# Designing a minibinder for a Streptomyces TraR/DksA family regulator

The target is a TraR/DksA family transcriptional regulator from Streptomyces.

Target sequence: MSVPAFRENRQLPAWADTVGPGWAALLEGLHRRLLELAPDYRIEVCERRLGGLRIWVAERFDADGEFDGHWMDAAARLTEAAERDSEQTCELCGRPGQPRFGGGRHGTWITALCDPCSADERRRSAPLPKAGEAGRLQGGPA

Starting binder: MKVRKFKKDFRKIIRAFERLMNKMKSPEERVKFLEEFSGEMFDLVSEAEKDDGIDVDSLFKDDDGGPQTEKYLELMRELMEKELKKLKKEQ

Predicted starting complex, target first:
């Protein structure tokens, strides 16, 4: 077996399910660039945070056990570029977007959304008008 | 490396606040955003202090030597009070 099984299991493809499909292309592109830096790179964190991706690569050390700061800086430039790009890419569909306040039934979250996806989330959160009234009521006909 | 990660995350949270607060147009949106942001800030600081042993207040000091995190939390509190007063007037 020539595959470094441990290292490949902790690379970006293993984290793809942690975020929405609209960012999949960003993660794939970042994965290829990180492979060019180190074929055995590992990811420590990949998640949605405050309107975009949050990605940390694992630290690397040289043969003497010394921290490899130059490699980490190069990797950080790549992850930070992907993080910035995600803030302009709809997490749900991948079209251009911007950070927006989103909400679920049991909590709130902030992510990047395009206008259509953002509008869908607002419609799902707004109370429905009652028949015969122009306004909206809390506790209307459920 | 724990400290470097925390510093990056903290700066990212502050920049996200500055960028997103300007896009919230109603008091309801701003209150919900402030609640979410405060939770994210609290979770980040709590994990850094409790799990990683980082003295957060010593890392980010403003020009007068006071903890920047305390000044930011006070700003959020003031902004929240302002928005809540607007919501009470609308009721």

Every structure and binding effect described here is predicted by computation, not measured.

## The end of helix 1 and the target's Pro99

Lys23, late in the binder's first helix, hydrogen-bonds to target Gln98. Does Lys23Ile damage the interface? No, binding likely holds. Isoleucine rests against target Pro99, perhaps offsetting the lost hydrogen bond, while binder Lys8 loses a salt bridge to target Glu83. The starting binder remains the parent sequence, the best design so far, on which each mutant is built.

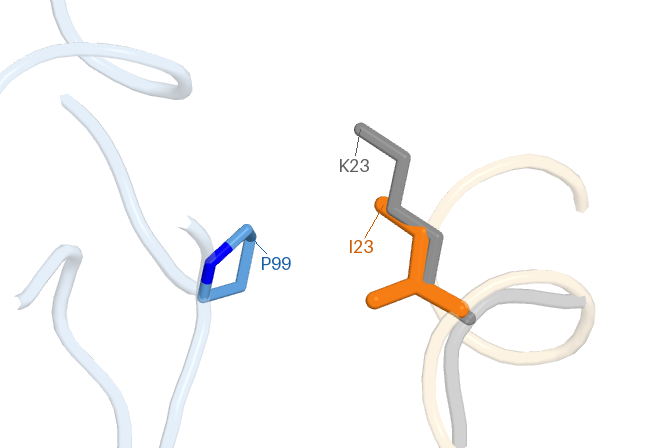
Lys23Ile beside target Pro99, with the old side chain gray, the new one orange and target residues blue. Dashes in these pictures mark polar contacts in a single prediction; some don't hold up in repeat predictions, and the text doesn't count them.

Binder Leu20 lies against target Pro99 and Ile110. Is it true that Leu20Glu changes binding very little? No, predicted binding deteriorates sharply, and no reliable complex emerges. A carboxylate is probably costly to bury against these nonpolar residues.

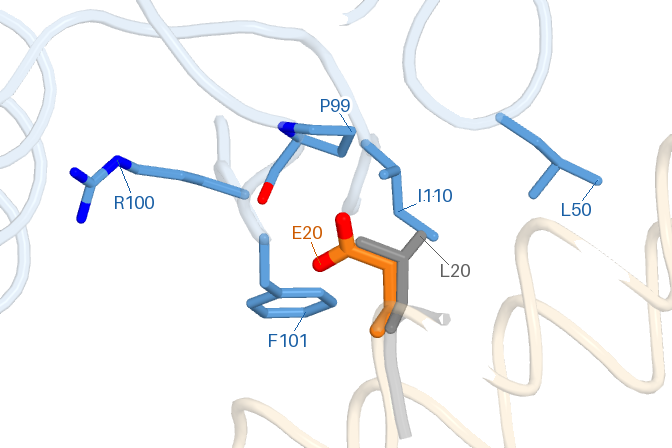
Leu20Glu, overlaid on the parent's pose, near target Pro99, Phe101 and Ile110.

Binder Lys23 bonds to target Gln98, while Leu44 in helix 2 only grazes target Arg49. How would Lys23Glu with Leu44Pro change the interaction? They are predicted to weaken it, leaving the binder's placement uncertain. Proline may disrupt the helix, but its effect cannot be separated from the charge reversal.

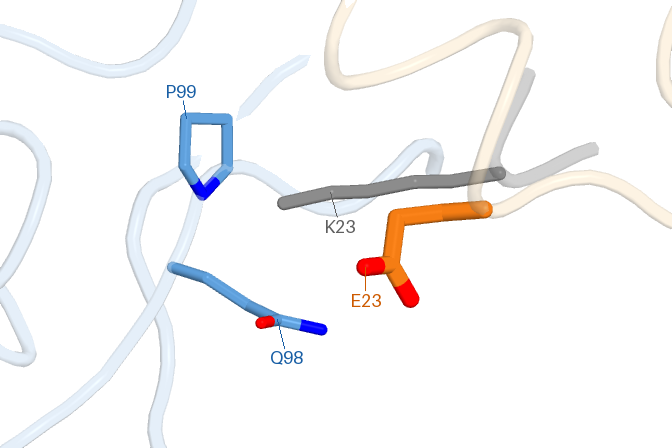
Lys23Glu near target Gln98 and Pro99.

Would Leu20Trp with Lys23His be worth keeping, given that the old residues cover target Pro99, Ile110 and Gln98? Not especially; predicted binding barely changes. Tryptophan retains the Pro99 contact and histidine finds no lasting partner. Position 20 seems to accept a larger hydrophobic group, and the Gln98 bond looks dispensable.

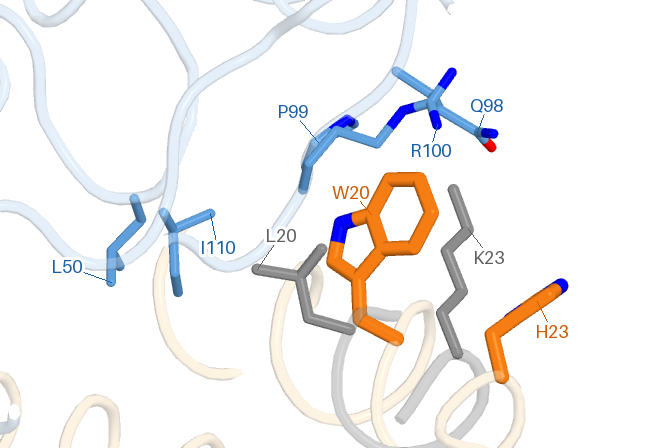
Leu20Trp and Lys23His near target Gln98, Pro99 and Ile110.

## The faces of both helices

Ile13, midway along binder helix 1, nestles against target Leu50. Does Ile13Lys compromise binding? Yes, severely, according to the prediction, which yields no dependable arrangement. Lysine probably spoils a hydrophobic contact while bringing positive charge near target Arg49.

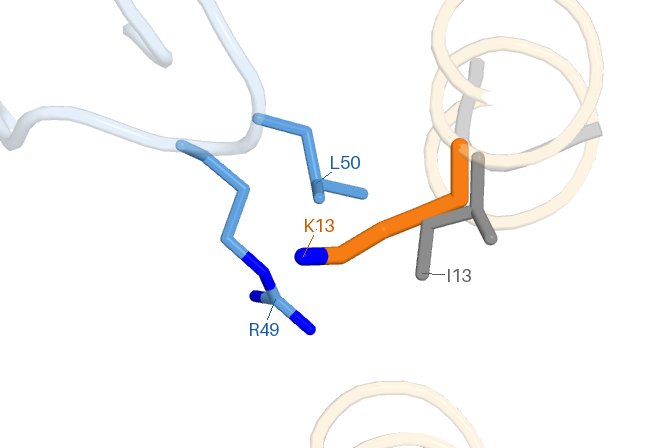
Ile13Lys, overlaid on the parent's pose, beside target Arg49 and Leu50.

Binder Lys5 pairs with target Glu44 and leans on Trp56. In helix 2, Glu36 hydrogen-bonds to target Thr108 and touches Ile110. Does a mutant with Lys5Gln and Glu36Asp gain or lose affinity? It gains predicted affinity and becomes the parent sequence. Gln5 keeps the Trp56 contact, and the shorter Asp36 bonds to the Thr108 backbone, perhaps a neater fit to that loop. Binder Met1 leaves target Glu59, but Lys2 now pairs with it, while binder Arg4 reaches target Trp56 and Lys8 bonds to target Thr79. Either substitution could be responsible.

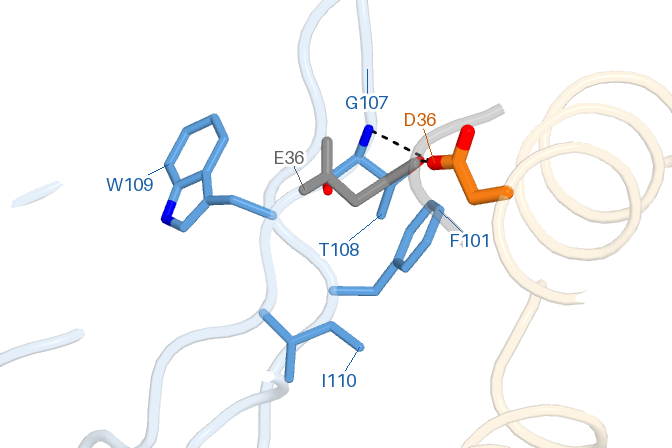
Glu36Asp among target Phe101, Thr108 and Ile110.

Binder Arg15 lies along target Arg84 and pairs with Glu87, while binder Glu40 pairs with target Arg49. Do Arg15Ile and Glu40Asp damage the interface? Yes, binding likely suffers greatly, and the model cannot place the binder with confidence. Isoleucine cannot form a salt bridge and aspartate may fall short of one, but their separate costs are unknown.

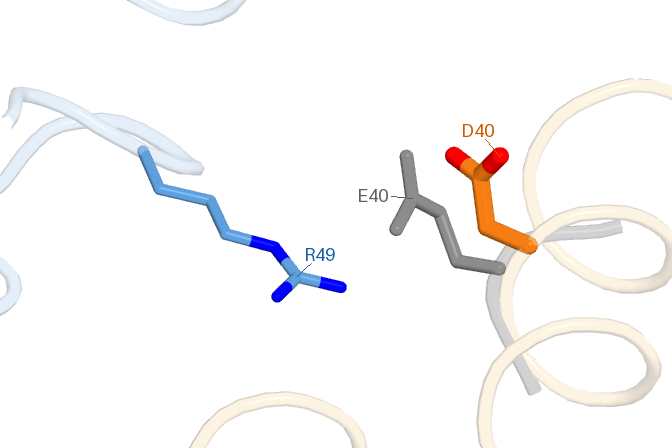
Glu40Asp, overlaid on the parent's pose, opposite target Arg49.

Phe37 in binder helix 2 contacts target Ile110. Is it true that Phe37Tyr makes little difference? No, computed binding deteriorates badly, with no trustworthy pose. The only addition is a hydroxyl, which suggests a snug, nonpolar site lacking room or a partner for it.

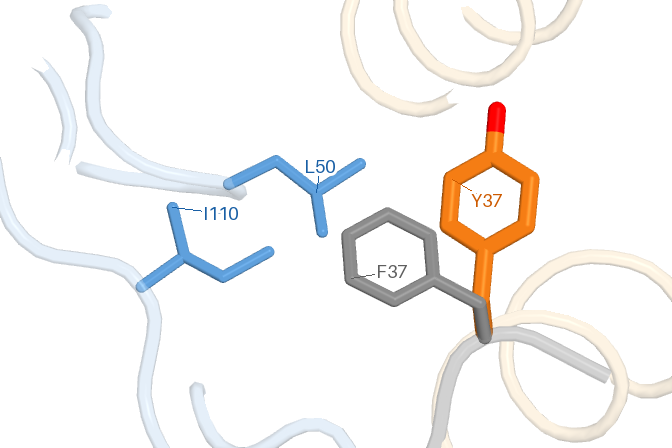
Phe37Tyr near target Leu50 and Ile110.

How would Leu20Lys change the interaction, replacing the binder leucine that sits on target Pro99 and Ile110? It is expected to weaken it greatly, and no convincing complex forms. With glutamate also unfavorable and tryptophan tolerated alongside Lys23His, this position appears to need hydrophobic character more than a particular size.

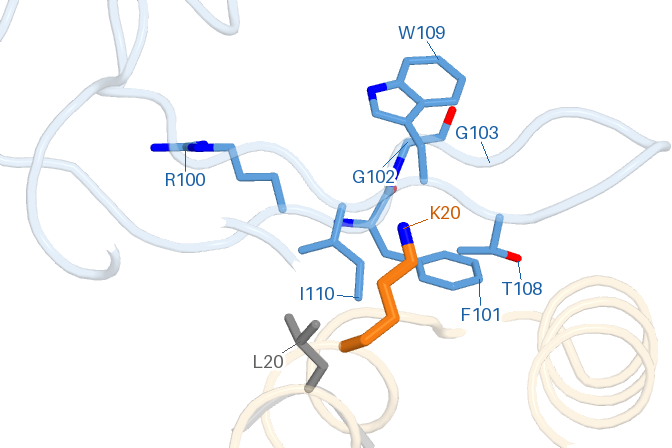
Leu20Lys, overlaid on the parent's pose, near target Arg100, Phe101 and Ile110.

## The start of helix 1 and the target's Trp56

Binder Lys8 bonds to target Thr79 and the Ile55 backbone, lies against Trp56 and Glu80, and pairs with Glu83. Glu29 in helix 2 merely brushes target Phe101. Would Lys8Leu with Glu29Met be worth adopting? No, predicted binding declines steeply and the docking becomes uncertain. Leucine can make none of lysine's polar bonds, a plausible cause, although Glu29Met may contribute.

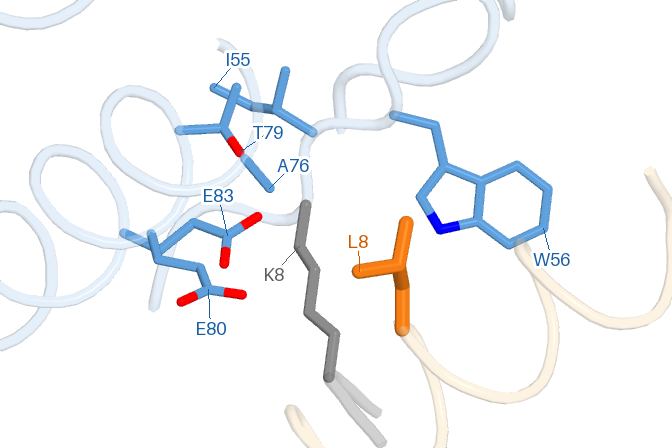
Lys8Leu among target Ile55, Trp56, Thr79, Glu80 and Glu83.

Binder Asp9 forms a salt bridge with target Arg54, and Lys23 still bonds to target Gln98. Do Asp9Glu and Lys23Tyr compromise binding? Yes, predicted binding is weaker. Glu9 reaches target Arg49 as well as Arg54 and touches Trp56, while Tyr23 makes no stable contact. Binder Arg4 switches from target Asp73 to Glu59. These contacts do not clearly explain the decline.

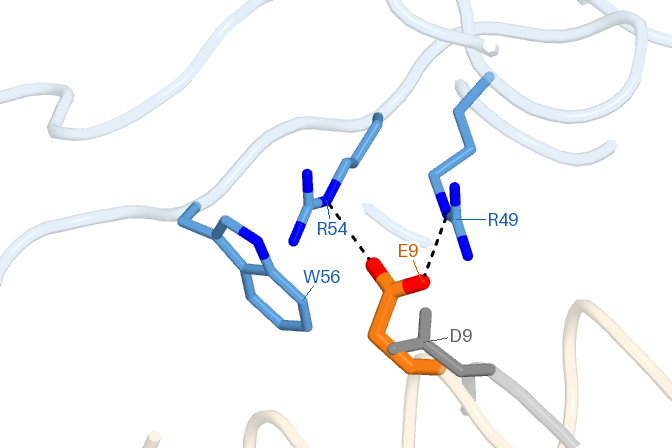
Asp9Glu with target Arg49, Arg54 and Trp56.

Binder Gln5 rests on target Trp56, and Arg11 just reaches target Glu80. With Gln5Leu and Arg11Lys, is affinity gained or lost? Neither; predicted affinity is essentially unchanged. Leu5 also rests on Trp56, while Lys11 has no regular partner. Binder Lys2 and Lys8 lose their bonds to target Glu59 and Thr79. Position 5 seems able to cover the ring with either a polar or a nonpolar side chain.

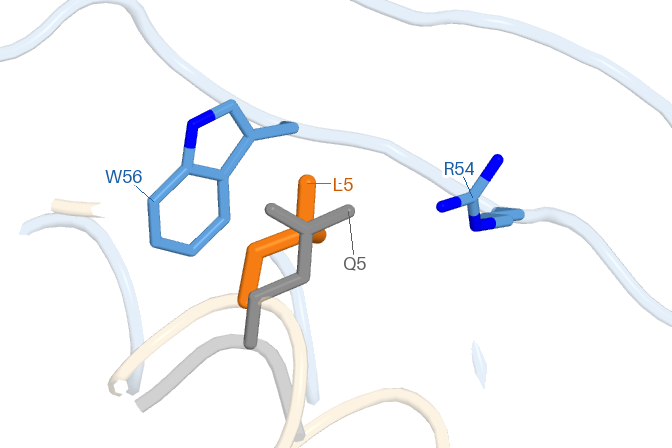
Gln5Leu beside target Arg54 and Trp56.

Binder Arg4 touches target Trp56 and pairs with Asp73. Does Arg4Tyr damage the interface? No, it likely benefits binding substantially, and this mutant becomes the parent sequence. Tyrosine settles against target Met72 and hydrogen-bonds to the Val57 backbone. A rigid ring with a polar tip may anchor this end better than a flexible arginine. Binder Met1 now meets target Trp56, and binder Lys12 and Arg15 gain salt bridges to target Glu83 and Glu80, respectively.

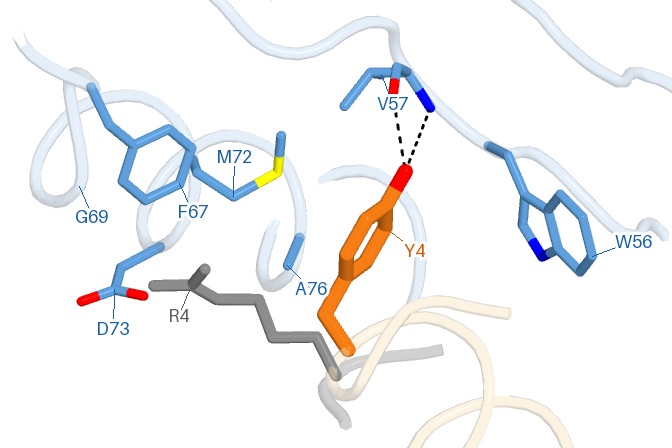
Arg4Tyr among target Trp56, Val57, Met72 and Asp73.

## The target's acidic helix and the loop around Thr108

Binder Lys12 runs past target Arg49, Leu50 and Arg54, bonds to the Leu53 backbone, and pairs with Glu83 and Glu87. Binder Glu29 has no consistent contact. Is it true that Lys12Ala with Glu29Gln changes binding very little? No, modelled binding deteriorates sharply, without a credible pose. Losing lysine's network is the likelier cause, though this pair alone cannot establish that.

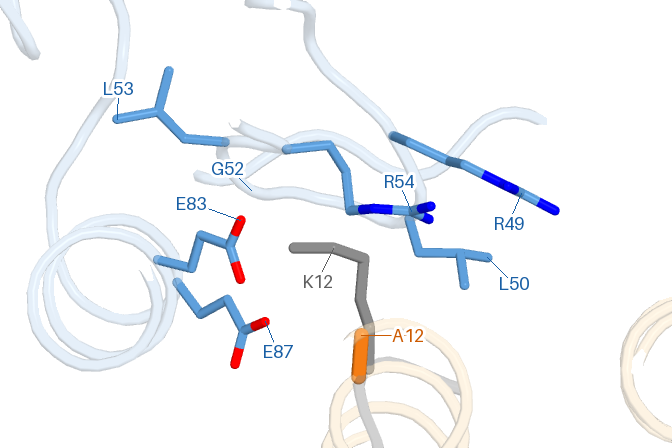
Lys12Ala among target Leu50, Leu53, Arg54, Glu83 and Glu87.

Binder Lys8 engages target Ile55, Thr79, Glu80 and Glu83, whereas Leu87 in helix 3 makes no sustained target contact. How would Lys8Gln with Leu87Tyr change the interaction? They are predicted to weaken it considerably. Gln8 hydrogen-bonds to Thr79 and Glu83 but lacks the salt bridge and the Ile55 backbone bond, and binder Lys12 slips off target Arg54. Tyr87 stays clear of the target. Both Lys8 mutants point to a need for positive charge, though each carries a second substitution.

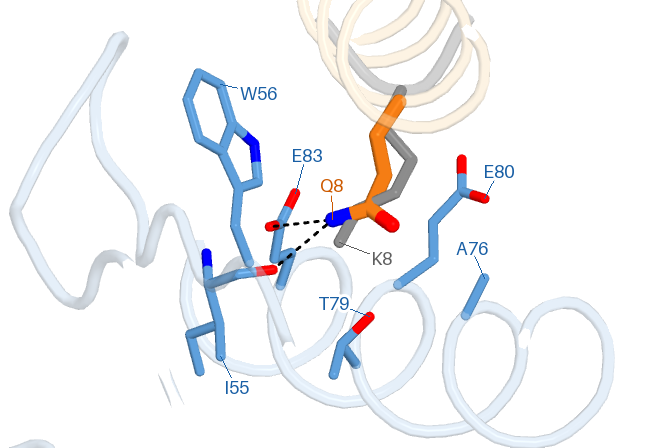
Lys8Gln near target Ile55, Thr79, Glu80 and Glu83.

Would Lys12Ala alone be worth keeping, removing the binder lysine that links the target's Leu53 backbone to Glu83 and Glu87? No, predicted binding falls steeply. Alanine scarcely reaches target Arg54. Binder Lys8 and Arg15 also lose contacts with target Glu80, and Lys2 leaves target Glu59. This substitution suffices for a large loss, suggesting that Lys12 steadies the surrounding interface.

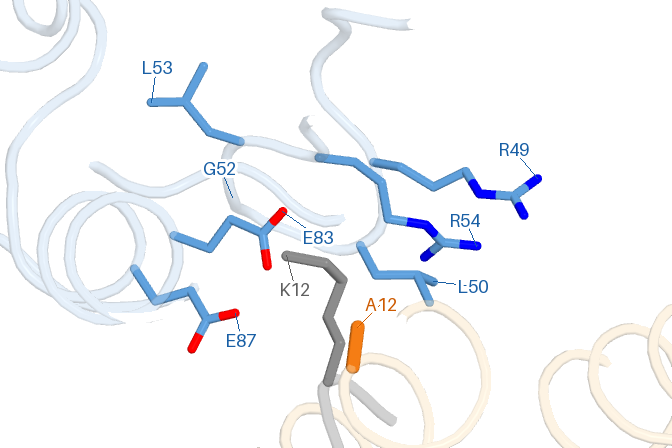
Lys12Ala alone, near target Leu53, Arg54, Glu83 and Glu87.

Binder Asp36 touches target Phe101 and hydrogen-bonds to Thr108 and the Gly104 backbone. Does Asp36Met compromise binding? No, predicted binding is intact but no better, so the parent sequence stays. Methionine lies against target Phe101 and Ile110, apparently trading hydrogen bonds for comparable hydrophobic contact. Binder Arg11 also comes near the like-charged target Arg84.

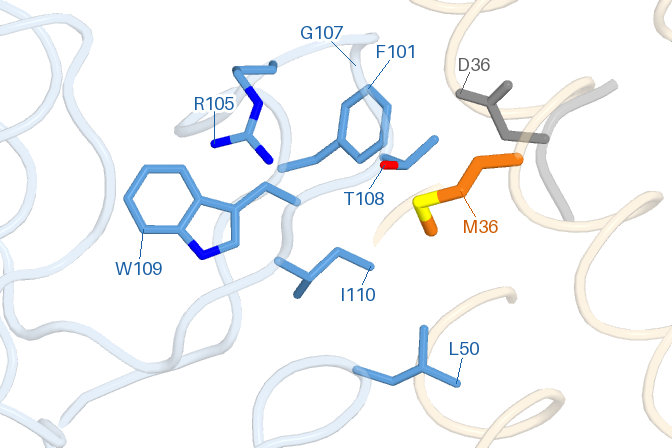
Asp36Met near target Phe101, Thr108 and Ile110.

## What the target wants from a binder

The best design carries Arg4Tyr, Lys5Gln and Glu36Asp. Its modelled interface is confident, and its predicted binding is far better than the starting binder's.

Final binder: MKVYQFKKDFRKIIRAFERLMNKMKSPEERVKFLEDFSGEMFDLVSEAEKDDGIDVDSLFKDDDGGPQTEKYLELMRELMEKELKKLKKEQ

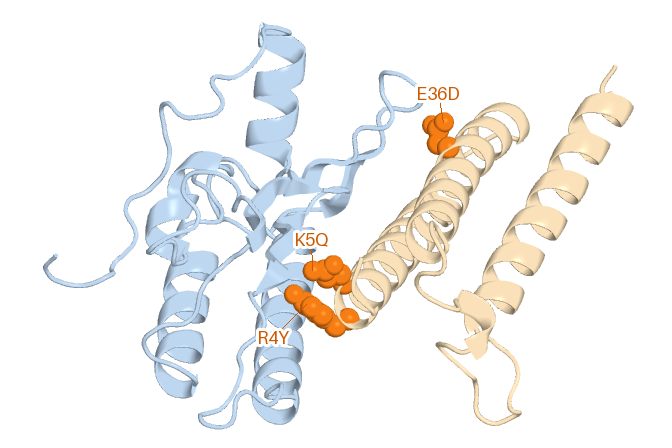
The final complex, with the target pale blue, the binder pale orange and the substituted side chains as orange spheres.

The predictions favor tyrosine at binder position 4, against target Met72 and the Val57 backbone. They favor lysine at 12 and probably at 8, where long, positive side chains reach both the target's backbone and its acidic helix around Glu83. They also favor hydrophobic residues at binder positions 13, 20 and 37, covering target Leu50, Pro99, Phe101 and Ile110.

Binder Asp9, Arg15 and Glu40 pair with target Arg54, Glu80 and Glu87, and Arg49, respectively. They seem prudent to retain, although they are changed only in double mutants. Binder positions 5 and 36 accept polar or hydrophobic side chains, and 23 can give up its hydrogen bond.

The predictions disfavor lysine at 13, either charge at 20, an added hydroxyl at 37 and alanine at 12. With less certainty, they also disfavor a neutral residue at 8 and proline within helix 2.